# Nanobody variants against an RsmD family RNA methyltransferase

The target was an RsmD family RNA methyltransferase from Xanthomonadaceae, possibly a single domain of the full protein.

Target sequence: MSRPARPAPRGAEGQVRIVGGRWRNTKLAVPDLPGLRPSSDRVRETVFNWLMPRLPGARVLDLFAGAGALGLEAVSRGAAHATLIERDPGLVQRLREHVARLDAADQVQVLQEDALRWLERAPAAQASIVFVD

The binder was a 120-residue nanobody (VHH), numbered sequentially along its chain rather than by an antibody scheme.

Starting sequence: DVQLVESGGGLVQPGGSLRLSCAASGFTFYDALMGWFRQAPGKEREFIGSILIPENLTFYAVSEKGRFTISRDNSKNTLYLQMNSLRPEDTAVYYCAAQLIYSDDGRIYWGQGTLVTVSS

The site on the target comprised a helical surface (R42, V43, T46, V47, W50, L51, R54 and L70), a strand running from I129 to V132, and nearby loop residues such as S40 and D133. All structures and binding outcomes were computed rather than measured. Each design was made from, and compared with, the best sequence up to that point, called the working design.

## T58K

T58K, in CDR2, was a predicted upgrade to binding. Both threonine and lysine formed a backbone-to-backbone hydrogen bond with target V132, while binder I101 and Y102 lost their packing against target R42. These contacts did not explain the gain. The change entered the working design.

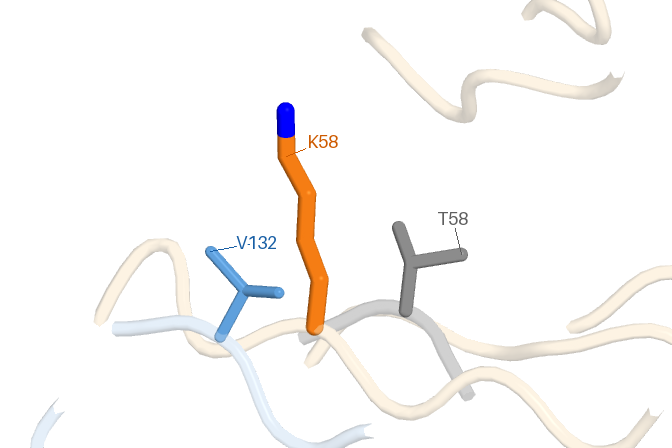
T58K beside target V132, with the old side chain in gray, the new one in orange and the target in blue. In every panel, a dashed line is a polar contact in that particular model; the text counts only contacts that most of the models share.

## L57I

For L57I, the computed call was no appreciable difference. The CDR2 leucine had rested against target L70 and D133, whereas isoleucine only grazed those residues and target V132. The looser fit appeared tolerable, and the working design kept leucine.

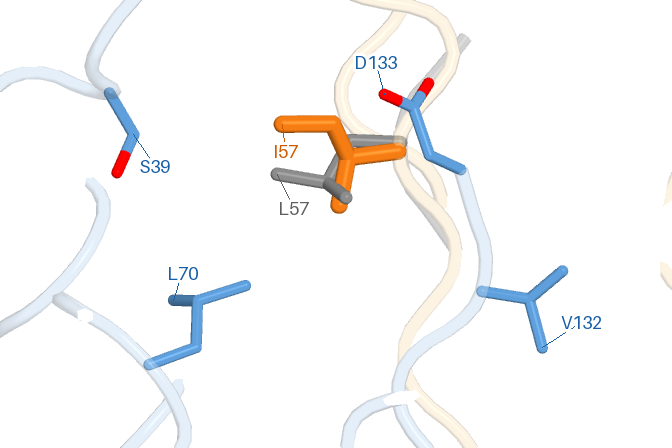
L57I with target S39, L70, V132 and D133.

## F59V

With F59V, the binder was predicted to hold the target more firmly. The CDR2 phenylalanine had contacted target V47, L70 and F131; valine sat against target L51 and F131. A compact nonpolar side chain may have fitted better where the target's helical surface meets its strand. The change was carried forward alongside T58K.

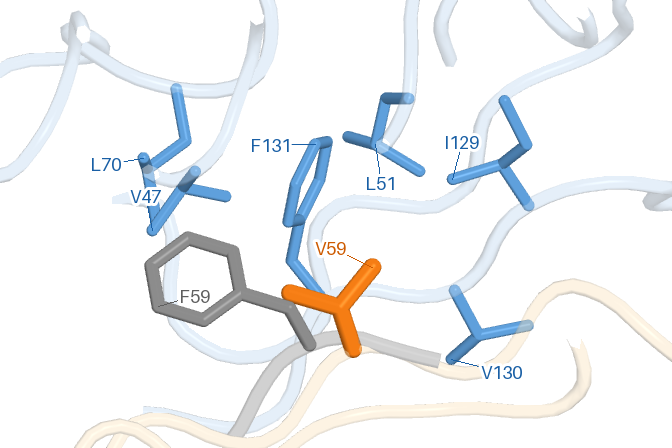
F59V among target V47, L51, L70 and I129 to F131.

## V59D

V59D was a large downgrade to predicted binding. Aspartate kept the contact with target F131 but not L51. Binder E46 also lost its salt bridge to target R54, against which binder F47 now packed. Burying a carboxylate among hydrophobic residues was probably costly, and valine was retained.

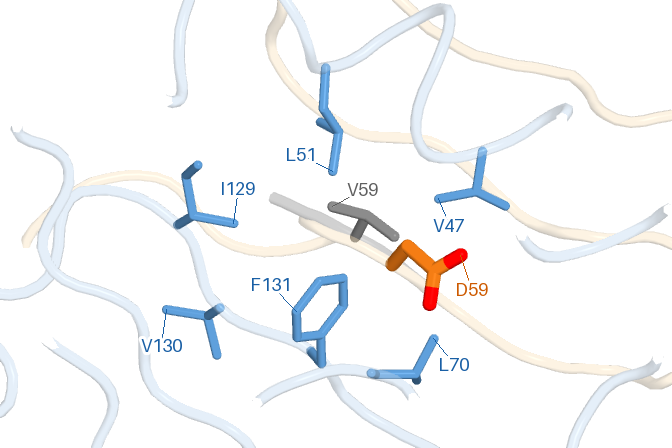
V59D among target V47, L51, L70 and I129 to F131.

## I101W

For I101W, in CDR3, the prediction was weaker binding. Tryptophan preserved the backbone hydrogen bond to target R42 but packed against target V43 and T46 instead of that arginine. Although CDR2 gained nonpolar contacts, binder S50 lost its packing with target W50, and binder S103 its backbone hydrogen bond to target R42. The bulky ring may have unsettled its neighbours, and it was not kept.

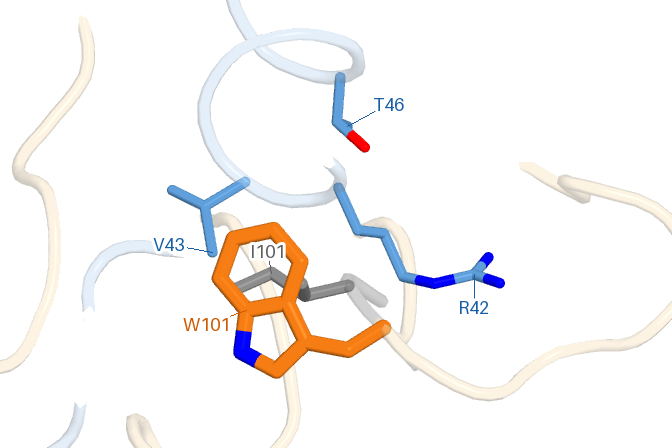
I101W with target R42, V43 and T46.

## E55D/V59F

With E55D/V59F, the modelled binder held the target far less firmly. Binder position 55 made only glancing contacts, including target S39 and D133, with either acid. The restored phenylalanine kept target F131 but exchanged L51 for V47. The earlier preference for valine pointed to position 59, although this pair could not separate the effects. Neither change was retained.

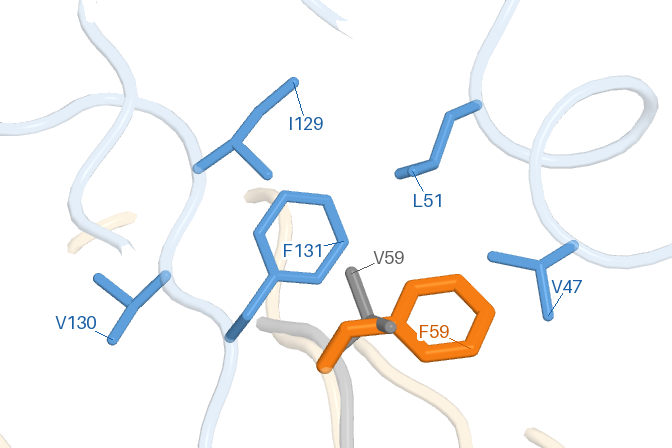
V59F with target V47, L51 and I129 to F131.

## G35I

G35I, in CDR1, amounted to a severe downgrade in computed binding. Glycine had scarcely reached target W50. Isoleucine packed against it, but binder S50 and A97 ceased to, and binder L33 lost contact with target V47. The absence of a side chain probably left room for the target's indole ring, and glycine stayed.

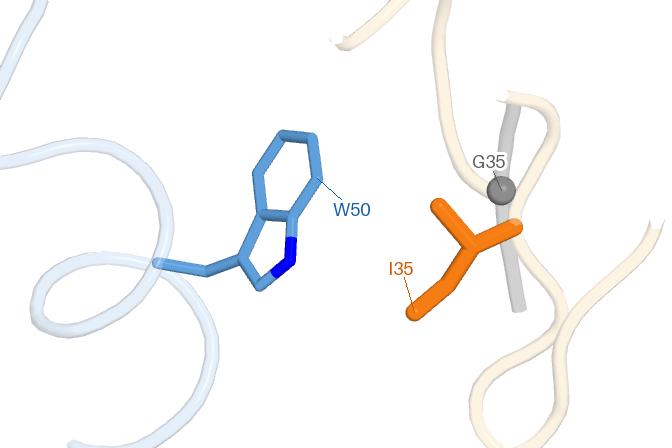
G35I beside target W50.

## L33E

For L33E, predicted binding was about the same. Glutamate lay against target T46, V47 and W50, as the CDR1 leucine had, perhaps because its methylene groups supplied a similar surface. Binder Q99 traded its hydrogen bond to target W50 for bonds to target N49 and the T46 backbone. The working design was unchanged.

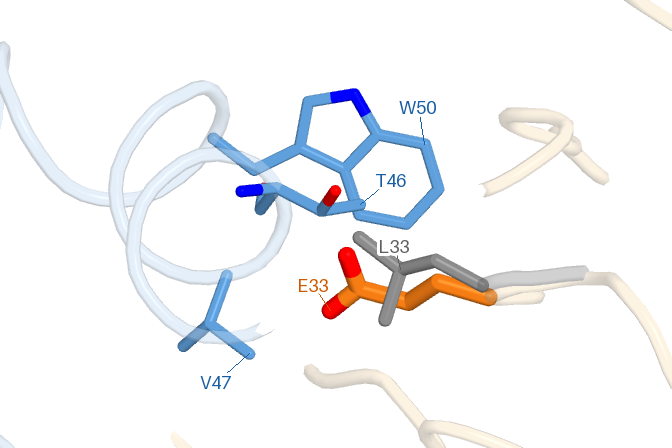
L33E with target T46, V47 and W50.

## Y30N/N56D

With Y30N/N56D, the binder was expected to grip the target more firmly. Position 30 in CDR1 had no persistent target contact before or after, and position 56 in CDR2 only brushed target V132 in both forms. The contacts offered no explanation, and neither change could be credited alone. Both joined T58K/F59V in the working design.

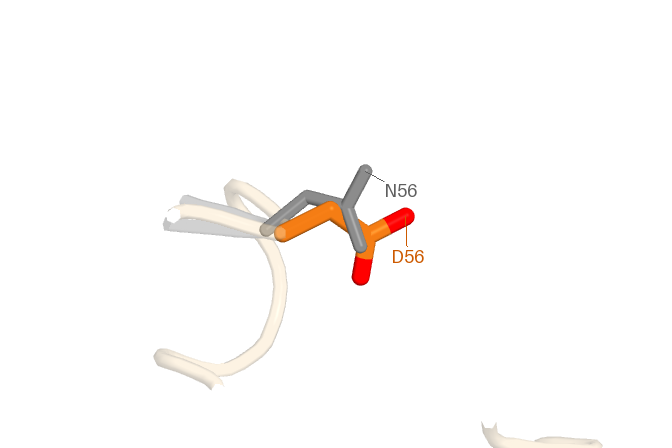
N56D, with no target residue near enough to be drawn.

## V59F

V59F alone was a large predicted downgrade. Phenylalanine reached target V47, L70 and F131 but gave up valine's contact with target L51. Touching more of the target thus brought no benefit, which suggested that the ring was too bulky for this hydrophobic patch. Valine remained.

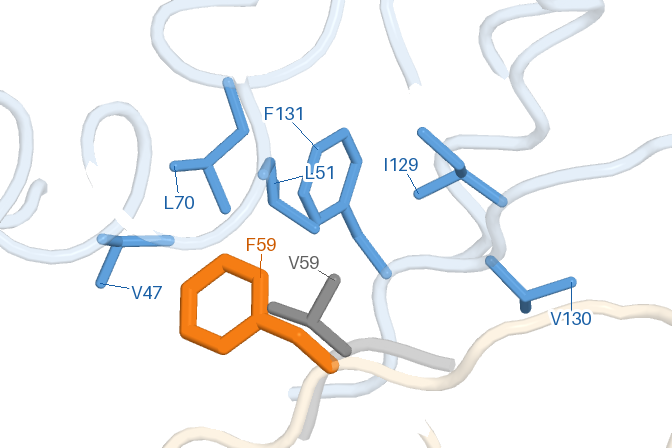
V59F among target V47, L51, L70 and I129 to F131.

## L33V/D56L

For L33V/D56L, the computed call was much weaker binding. Valine contacted target V43 in place of V47 while keeping T46 and W50, and leucine at binder position 56 made no lasting contact. Binder A97 and Q99 no longer packed against target W50, a loss that new contacts, including a salt bridge from binder D104 to target R42, apparently did not offset. The pair was dropped.

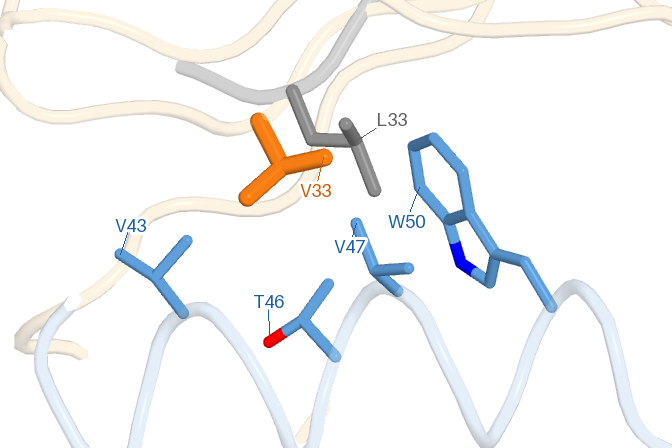
L33V with target V43, T46, V47 and W50.

## G35Q

With G35Q, the predicted hold on the target was far weaker. Glutamine pressed against target W50 and binder A97 lost its contact there. Target R54 also lost its salt bridge with binder E46 and its hydrogen bond with the backbone of binder F47. Polar and nonpolar replacements had both fared badly, implying a lack of space, and glycine was kept.

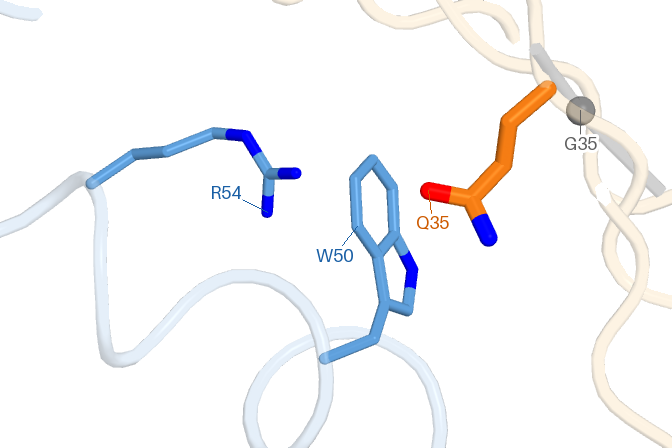
G35Q with target W50 and R54.

## D56E

D56E was a downgrade to modelled binding. Both acids made only marginal contact with target V132, so the contacts left the result unexplained. Because charge was conserved, side-chain length or local loop geometry may have mattered. Aspartate stayed in the working design.

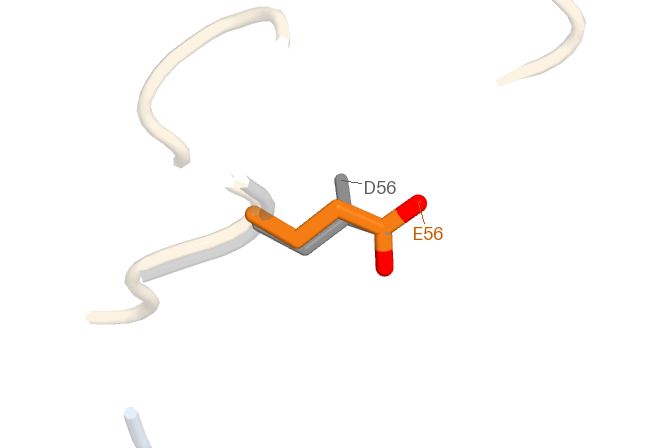
D56E, with no target residue close enough to be shown.

## L57N/K58Y

For L57N/K58Y, the prediction was far poorer binding. Asparagine lost leucine's packing against target L70 and merely skimmed D133. Tyrosine lay loosely near target V132 and D133, without lysine's backbone hydrogen bond to V132, and binder A97 lost contact with target W50. Pairing with the target strand had probably loosened, though neither change was tested alone. Both were discarded.

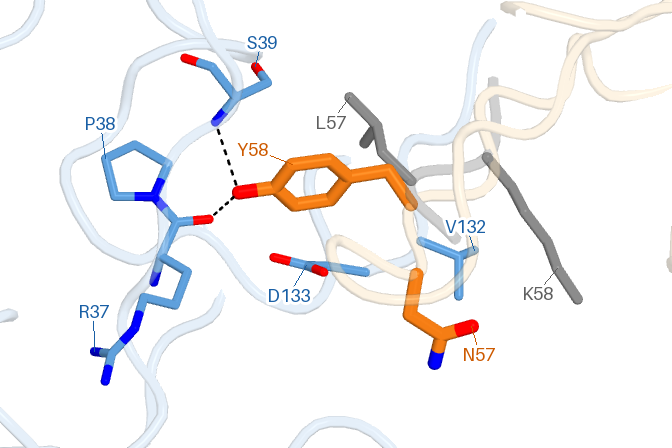
L57N/K58Y near target R37 to S39, V132 and D133, with the old binder superposed on the new pose.

## L33V

With L33V alone, the binder was predicted to hold less firmly. Valine again exchanged target V47 for V43, while binder L52 picked up target V47 and binder E55 met target S39. The shorter side chain may have lacked the reach shared by leucine and glutamate. The loss was smaller than for L33V/D56L, suggesting that D56L had added to that penalty. Leucine was retained.

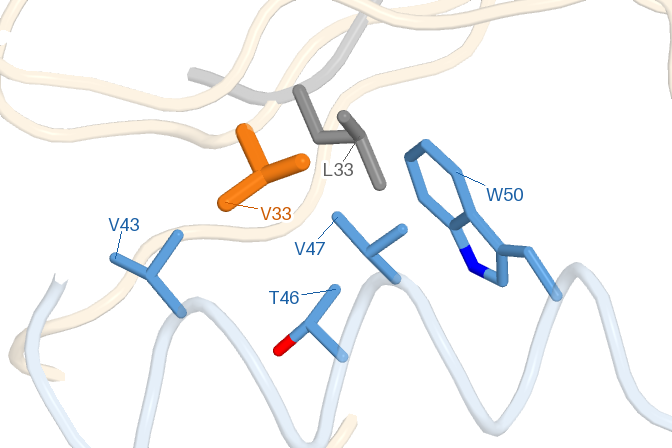
L33V beside target V43, T46, V47 and W50.

## L33A/L52V

L33A/L52V was a predicted downgrade. Alanine lost target V47 and only grazed T46 and W50, whereas valine at binder position 52 preserved the contact with target V43. Binder E55 gained packing with target V43, and binder D104 a salt bridge to target R42. Reduced coverage of the helix by position 33 was a plausible but unisolated cause. Neither change was kept.

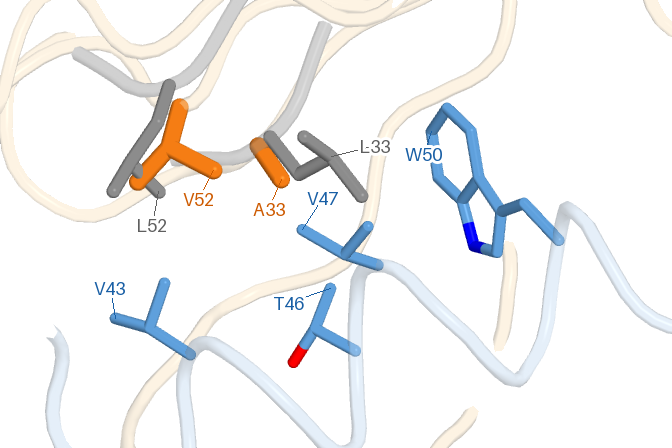
L33A/L52V with target V43, T46, V47 and W50.

## G35V/L52E

For G35V/L52E, the computed call was much worse, and the binder shifted on the target. Valine met target W50, which lost packing from binder S50 and A97 and its hydrogen bond with binder Q99. Glutamate kept leucine's contact with target V43 and added S39. Crowding at position 35 would match the earlier variants, although a charge beside nonpolar target V43 could also have contributed. The pair was set aside.

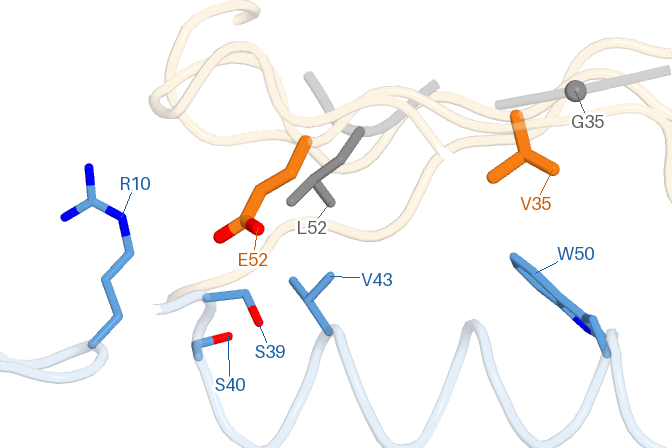
G35V/L52E with target R10, S39, S40, V43 and W50.

## A97L/I108V

With A97L/I108V, both in CDR3, the modelled binder held the target less firmly. Leucine packed against target W50 as alanine had, but valine at position 108 largely withdrew from that ring. Either crowding by the larger residue or lost contact from the smaller could have been responsible. The working design stayed as it was.

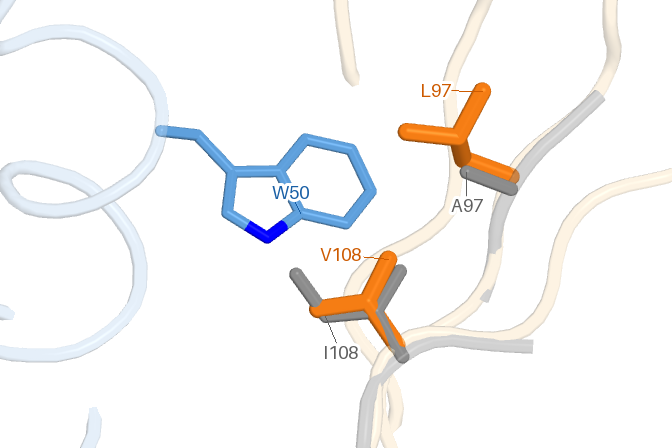
A97L/I108V beside target W50.

## Final design: Y30N/N56D/T58K/F59V

The best design overall carried Y30N/N56D/T58K/F59V. Its predicted binding was far better than that of the starting sequence, and its interface was modelled with confidence.

Final sequence: DVQLVESGGGLVQPGGSLRLSCAASGFTFNDALMGWFRQAPGKEREFIGSILIPEDLKVYAVSEKGRFTISRDNSKNTLYLQMNSLRPEDTAVYYCAAQLIYSDDGRIYWGQGTLVTVSS

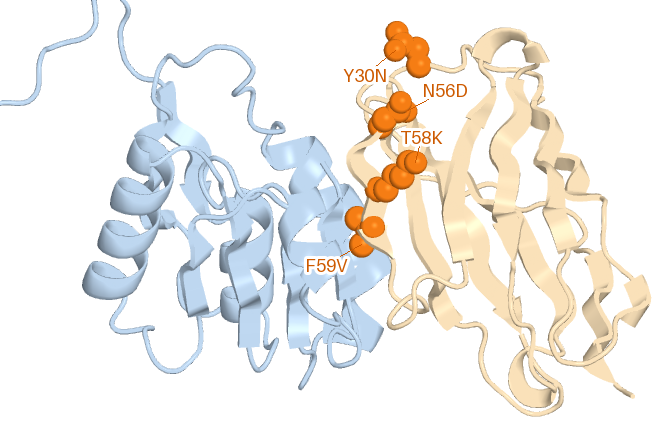
The final complex, with the target in pale blue, the binder in pale orange and the side chains that differ from the start as orange spheres.

## What the predictions favored

The predictions favored a close-fitting pocket for target W50, lined by binder L33, F37, F47, S50, A97, Q99 and I108. Glycine was preferred at binder position 35, probably because it left that pocket open. Position 33 appeared to need enough reach to span target T46, V47 and W50, which leucine and glutamate both provided.

Along the target strand, the favored arrangement paired the backbones of binder K58 and Y60 with target V132 and V130. Between them, position 59 did best with a small hydrophobic valine against target L51 and F131, while position 57 accepted leucine or isoleucine. Lysine at 58 and aspartate at 56, the latter introduced with N30, were preferred for reasons the contacts did not reveal. Elsewhere, binder E46, F47 and A61 engaged target R54, binder L52 covered target V43, and binder I101 to S103 met target R42.

The predictions argued against adding a side chain at binder position 35, placing phenylalanine or aspartate at 59, shortening 33, lengthening the acid at 56, putting tryptophan at 101, or disturbing the backbone pairing around 57 and 58. Overall, they favored side chains sized to the available space over bulkier ones that made additional contacts.